The target was a DUF4325 domain-containing protein from Bacteroidota: MTINFSHFGTHLGTRFLGETVRKDIEQALVIEALVVFDFSGVEFISHSFADECFGKLLLSMKIEELKSKTTFKDASILVKRTIAFALKERLLQLETA

The starting binder was a nanobody: EVQLVESGGGLVQPGRSLTLSCAASGFTFEDYMMTWYRQAPGKQRELVAFIFDESANYADSVKGRFTISRDNAKNSIYLQMNSLRPEDTALYYCAAQSIEEFLRYGPKIYWGQGTQVTVSS

Co-folded model of the target and the binder:
Amino acid sequence: MTINFSHFGTHLGTRFLGETVRKDIEQALVIEALVVFDFSGVEFISHSFADECFGKLLLSMKIEELKSKTTFKDASILVKRTIAFALKERLLQLETA
Amino acid sequence: EVQLVESGGGLVQPGRSLTLSCAASGFTFEDYMMTWYRQAPGKQRELVAFIFDESANYADSVKGRFTISRDNAKNSIYLQMNSLRPEDTALYYCAAQSIEEFLRYGPKIYWGQGTQVTVSS
Repeated sequence: MTINFSHFGTHLGTRFLGETVRKDIEQALVIEALVVFDFSGVEFISHSFADECFGKLLLSMKIEELKSKTTFKDASILVKRTIAFALKERLLQLETA
Repeated sequence: EVQLVESGGGLVQPGRSLTLSCAASGFTFEDYMMTWYRQAPGKQRELVAFIFDESANYADSVKGRFTISRDNAKNSIYLQMNSLRPEDTALYYCAAQSIEEFLRYGPKIYWGQGTQVTVSS
């Protein structure tokens, strides 16, 4: 299954949008063996979007499980850096809670 | 060959300070997320602080007391530890991971050998 992030725009910046997409990801991960995150046409994502959409996935699953079931397509280095930072922040939070 | 070498550990009294260093070689230092971990006896390894570019983040237990920094010219990161407490006693590890490796299933992490910090009266 492929999730095309450009359907939501070229600049993805809100927590509301991040939550909406995260729920789609969570549903897909129950059914699918692999979910592809397609960032073709996406120029920017905010930290808030990245945390709400990807960081919060770690509240319900381990990062190793997430990485085994997902892959990125056509994400720029800047988009990847934003996602990685949000995931690492959540890992840090979960280890100290 | 990738190498990470920690130094600066020791025995100190509560309330004192230490600075840990991690010297890196064998890779393009600027492209890596650098992390300090620690492991206390009988406990799991825990994340203490990480830095990428100029952005840093800290575990709640050390926030306000510890500061991570990096010096790209020396391929080094540092952990300034102030107001040390007995619960900070642990083996402290430096780790390096590229953003690409972090996002990939089965990522390779480069680890140092660790430096011991002991905080006791």

The site was mostly helical. Along the target's stretch from Lys80 to Thr96, nonpolar Ala84, Phe85, Leu87, Leu91 and Leu92 lay among charged Lys80, Arg81, Lys88 and Glu89, with Ile63, Glu64, Lys67, Ser68 and Phe72 alongside. The binder's CDR2 faced the Phe85 side, while its CDR3 reached across to Lys67. Numbering runs sequentially along each chain, not by an antibody scheme. All structures and outcomes here came from a prediction model, not from laboratory measurement.

The first variant, Y105E in CDR3, was less likely to bind than the starting design, by the model. The binder's Tyr105 had rested against target Lys67 and Ser68. With glutamate there, the model could not place the binder reliably, so no new contacts could be read.

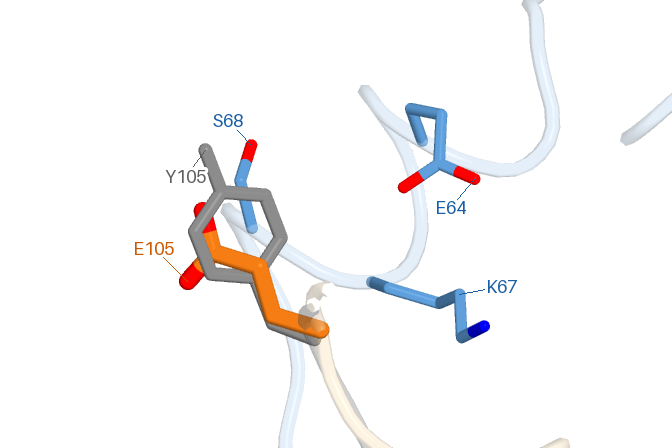
Y105E beside target Glu64, Lys67 and Ser68, with the old side chain gray, the new one orange and target residues blue. Each close-up shows one of several predicted models, with close polar atoms joined by dashes; some don't hold up in repeat predictions, and the text doesn't count them.

Combining F50M and A59V in CDR2 with P107A in CDR3 left the predicted chance of binding about the same. Met50 kept the ring's contacts with target Phe85, Lys88 and Glu89 but missed Leu92. Val59 still met target Thr96, and Ala107 only grazed Lys67, where proline had packed. The starting design remained the parent.

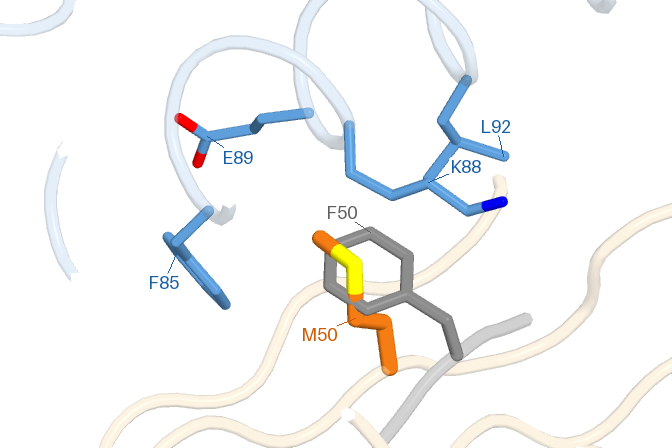
F50M with target Phe85, Lys88, Glu89 and Leu92.

F52D, in CDR2, also made no appreciable difference to the model. Phenylalanine had leaned on target Arg81, whereas aspartate lay against Phe85. The even trade suggested that the ring had contributed little.

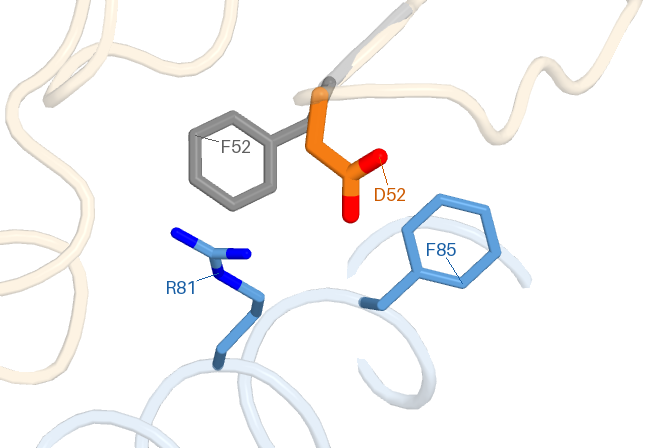
F52D with target Arg81 and Phe85.

F52I, at the same position, made binding far more likely in the prediction. Where phenylalanine had reached only target Arg81, isoleucine touched Arg81, Ala84 and Phe85 together. The binder's neighboring Asp53 also came against Arg81, although its Ile99 lost target Lys80 and Ala84. A compact, branched hydrophobe seemed to fit this helix surface, and the variant became the parent.

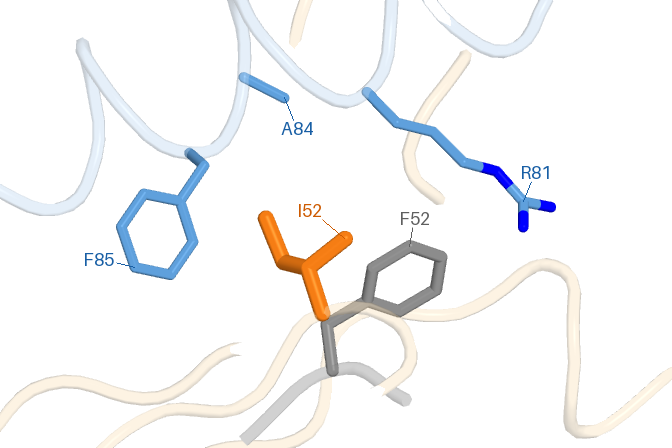
F52I with target Arg81, Ala84 and Phe85.

With N57I in CDR2, the model judged binding less likely. Isoleucine kept asparagine's packing against target Glu89 and Leu92 and added Phe85, but could not keep its hydrogen bond to Glu89. The binder also lost a salt bridge from Asp31 to target Arg81 and a backbone hydrogen bond from Arg104 to target Lys67. Extra packing apparently did not repay these polar losses.

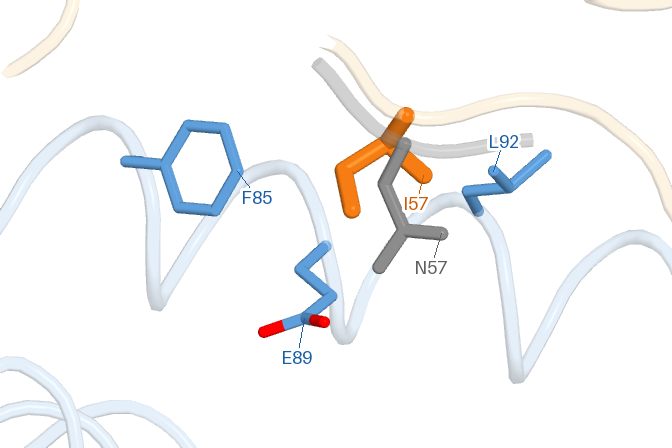
N57I with target Phe85, Glu89 and Leu92.

Y105P raised the modelled likelihood of binding. In this parent Tyr105 touched only target Ser68, while proline settled against Lys67. The binder's Gly106 gained a backbone hydrogen bond to target Glu64, and its Ile99 recovered Lys80 and Ala84. Proline restricts the backbone and may have held CDR3 in a useful shape. The edit was carried forward with F52I.

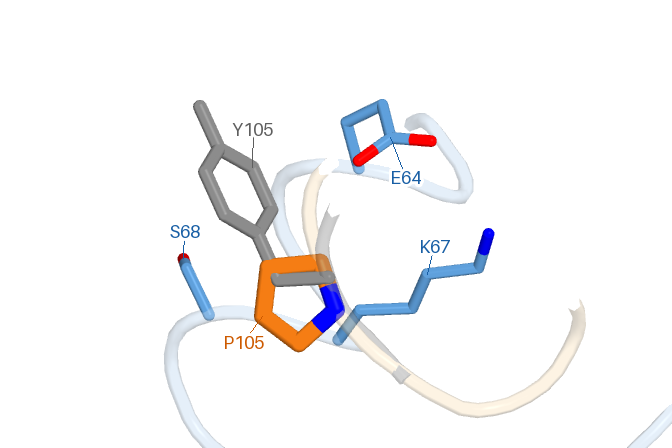
Y105P with target Glu64, Lys67 and Ser68.

A variant carrying I52W, I99F and P105A was far less likely to bind, by the model. Trp52 lost target Ala84, and Phe99 in CDR3 kept Arg81 but lost Lys80 and Ala84. Ala105 scarcely reached target Lys67, and the bond from binder Gly106 to Glu64 disappeared. Contacts thinned at every edited position, so no single edit could be blamed.

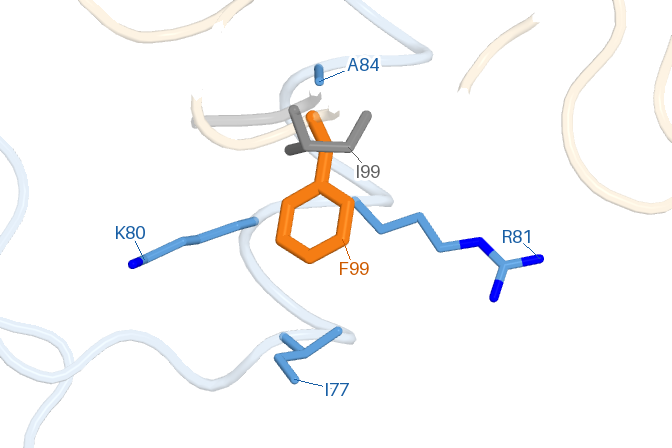
I99F with target Ile77, Lys80, Arg81 and Ala84.

L103E, in CDR3, lowered the predicted chance of binding. Leucine had nestled against target Phe72, Lys80 and Ala84. Glutamate kept Phe72 and formed a salt bridge with Lys80, but left Ala84, and the binder's Ile52 and Ile99 also lost packing. The charge pair seemed to be worth less than the nonpolar fit it displaced.

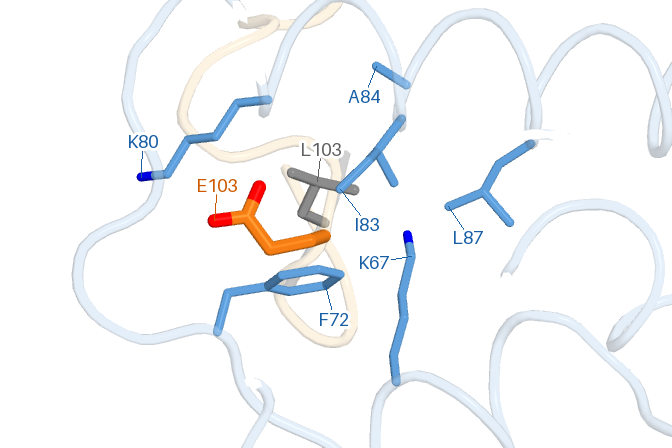
L103E with target Lys67, Phe72, Lys80, Ile83, Ala84 and Leu87.

Together, F50Y, A59G and L103M made binding much less likely in the model's view. Tyr50 added hydrogen bonding to the target backbone but gave up phenylalanine's packing on Glu89 and Leu92. Gly59, like alanine, hardly engaged the target. Met103 exchanged target Lys80 for Ile83 and Leu87, while the binder's framework Leu47 came off Lys88. Disturbed packing around position 50 was a plausible cause, though the edits were not separated.

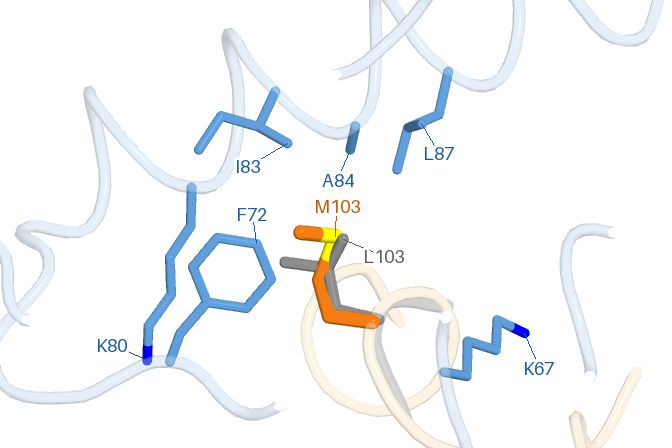
L103M with target Lys67, Phe72, Lys80, Ile83, Ala84 and Leu87.

The model rated I99Q less likely to bind than the parent. Isoleucine had spanned target Lys80, Arg81 and Ala84, whereas glutamine offered only a hydrogen bond to Arg81. The backbone bond from binder Arg104 to target Lys67 went too. Lysine and arginine have long hydrocarbon stems, which may explain why an aliphatic residue suited this charged patch.

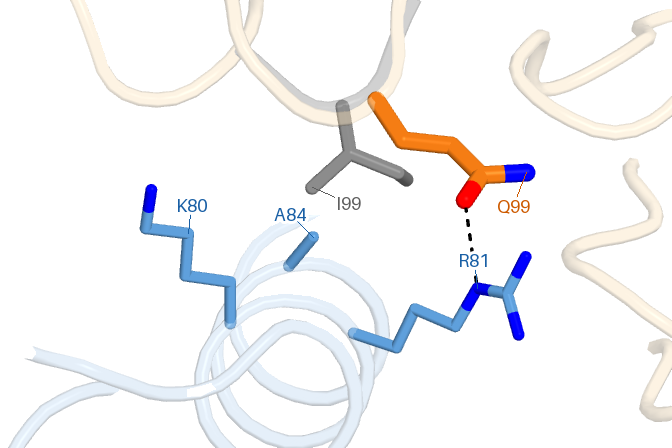
I99Q with target Lys80, Arg81 and Ala84.

When S55L in CDR2 was joined by L103E and R104E in CDR3, predicted binding became far less likely. Leu55 touched target Phe85, as serine had. Glu103 sat among target Phe72, Ile83 and Ala84, bonding to the Ala84 backbone but making no salt bridge. Glu104 traded the backbone bond to target Lys67 for a hydrogen bond to Thr71. The binder's Ile52 and Ile99 lost the same packing as with L103E alone, so that edit probably explained part of the decline.

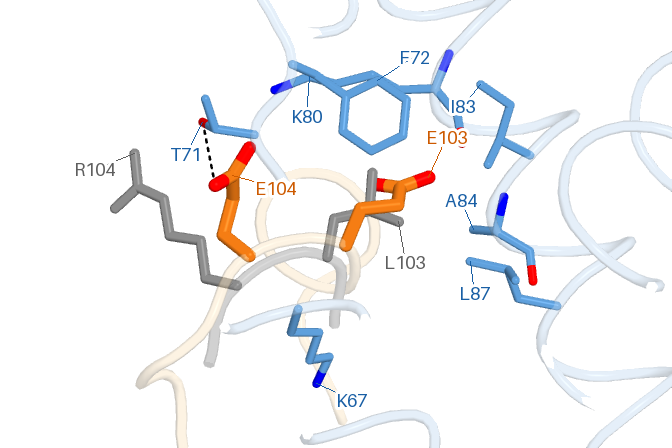
L103E and R104E with target Lys67, Thr71, Phe72, Lys80, Ile83, Ala84 and Leu87.

L103W, R104Y and P105Y gave a variant that the model found less likely to bind. Trp103 kept target Phe72 but shifted from Lys80 and Ala84 to Leu66, Ile83 and Leu87. Tyr104 merely brushed target Lys67, without the backbone bond, and Tyr105 found no lasting partner. The row of aromatic residues appeared to loosen CDR3's hold on both lysines.

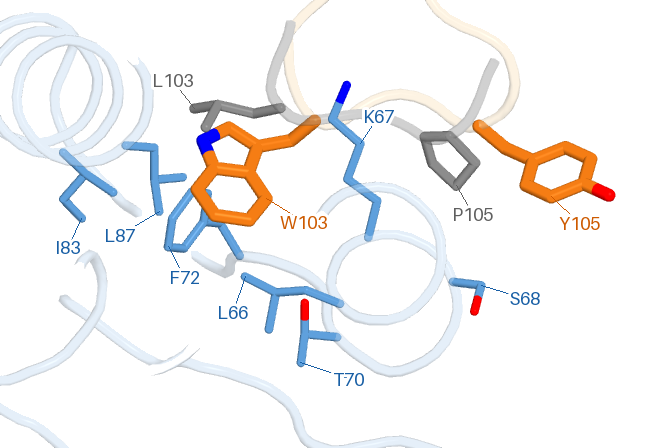
L103W and P105Y with target Leu66, Lys67, Ser68, Phe72, Ile83 and Leu87.

On its own, I52W sharply reduced the computed likelihood of binding. Tryptophan retained target Arg81 but lost Ala84 and Phe85, the same pattern as the original phenylalanine. A new hydrogen bond from binder Thr35 to target Lys88 did not compensate. Large rings seemed unable to settle where isoleucine had.

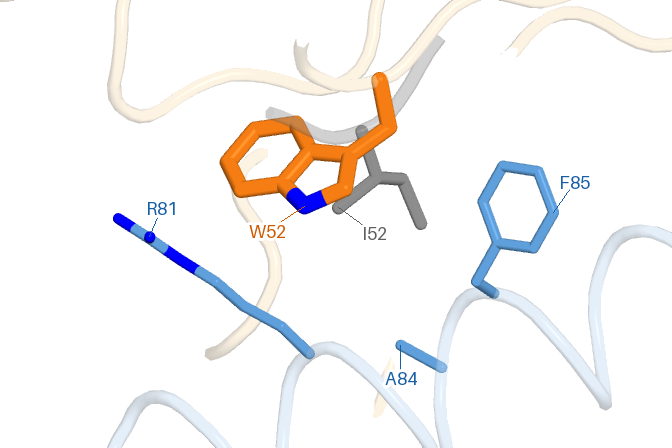
I52W with target Arg81, Ala84 and Phe85.

The combination of T35D, N57S and P107D was more likely to bind, by the model. In CDR1, Asp35 formed a salt bridge with target Lys88, which threonine had hardly reached. Ser57 preserved the hydrogen bond to target Glu89 and packed against Phe85 and Glu89 in place of Leu92. Asp107 had no stable contact, where proline's had been marginal. The binder lost hydrogen bonds from Tyr37 to target Lys88 and from Gly106 to target Glu64. The salt bridge was a reasonable explanation for the gain, but was not tested alone. All three edits passed into the parent.

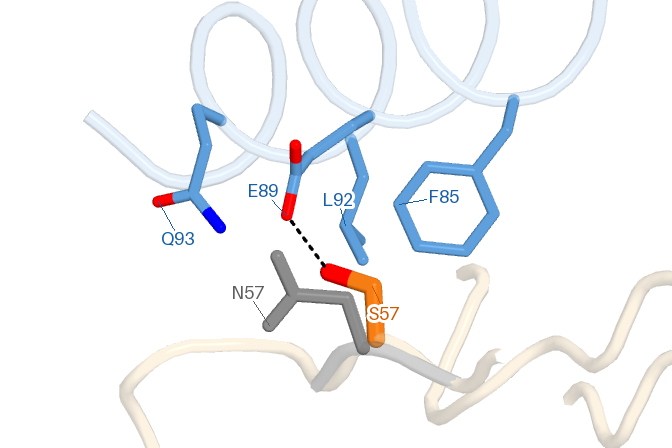
N57S with target Phe85, Glu89, Leu92 and Gln93.

After F102Q in CDR3, binding was predicted to be less likely. The phenyl ring had lain among target Ile63, Ala84, Leu87, Lys88 and Leu91. Glutamine kept only the backbone hydrogen bond to target Lys67, presumably because a flexible polar side chain covered this largely nonpolar patch poorly.

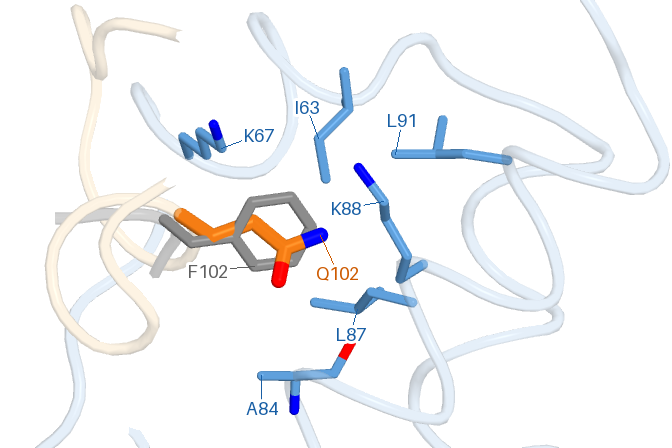
F102Q with target Ile63, Lys67, Ala84, Leu87, Lys88 and Leu91.

F50R, D53N and F102N together left the binder far less likely to bind, by the model. The edits removed two broadly packed rings and the charge with which Asp53 had paired with target Arg81. No dependable arrangement of the complex emerged, so contacts could not show which loss mattered most.

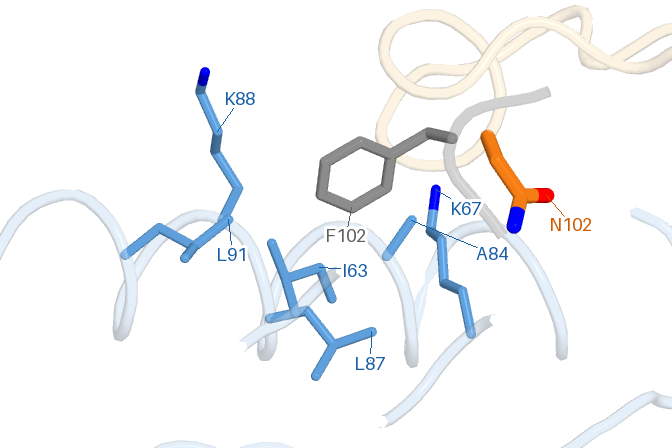
F102N with target Ile63, Lys67, Ala84, Leu87, Lys88 and Leu91.

The best design carried T35D, F52I, N57S, Y105P and P107D. The model was confident in its interface and judged it far more likely to bind than the starting design.

Its sequence was: EVQLVESGGGLVQPGRSLTLSCAASGFTFEDYMMDWYRQAPGKQRELVAFIIDESASYADSVKGRFTISRDNAKNSIYLQMNSLRPEDTALYYCAAQSIEEFLRPGDKIYWGQGTQVTVSS

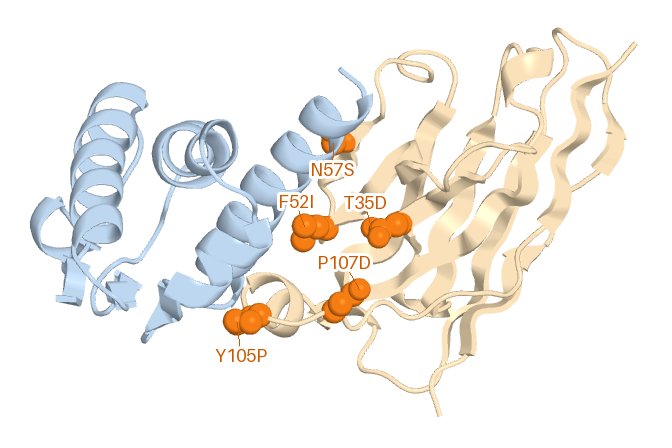
The whole final complex, with the target pale blue, the binder pale orange and side chains that differ from the start as orange spheres.

Overall, the predictions favored a binder that covered the nonpolar surface around target Ala84 and Phe85 with closely fitting side chains. The clearest preference was for isoleucine at binder position 52. Single edits also supported aliphatic Ile99 and Leu103, aromatic Phe102 and proline at 105. Phe50 packed broadly, though methionine was tolerated in one combination. Around that core, the favored design paired binder Asp35, Asp53 and Glu100 with target Lys88, Arg81 and Lys80, respectively. It also kept a small hydrogen-bonding residue at 57 for target Glu89, and CDR3 backbone bonds to target Lys67. The predictions argued against large rings at binder position 52, isoleucine at 57, glutamate at 105, and polar replacements at 99, 102 or 103, even where these offered a new hydrogen bond or salt bridge.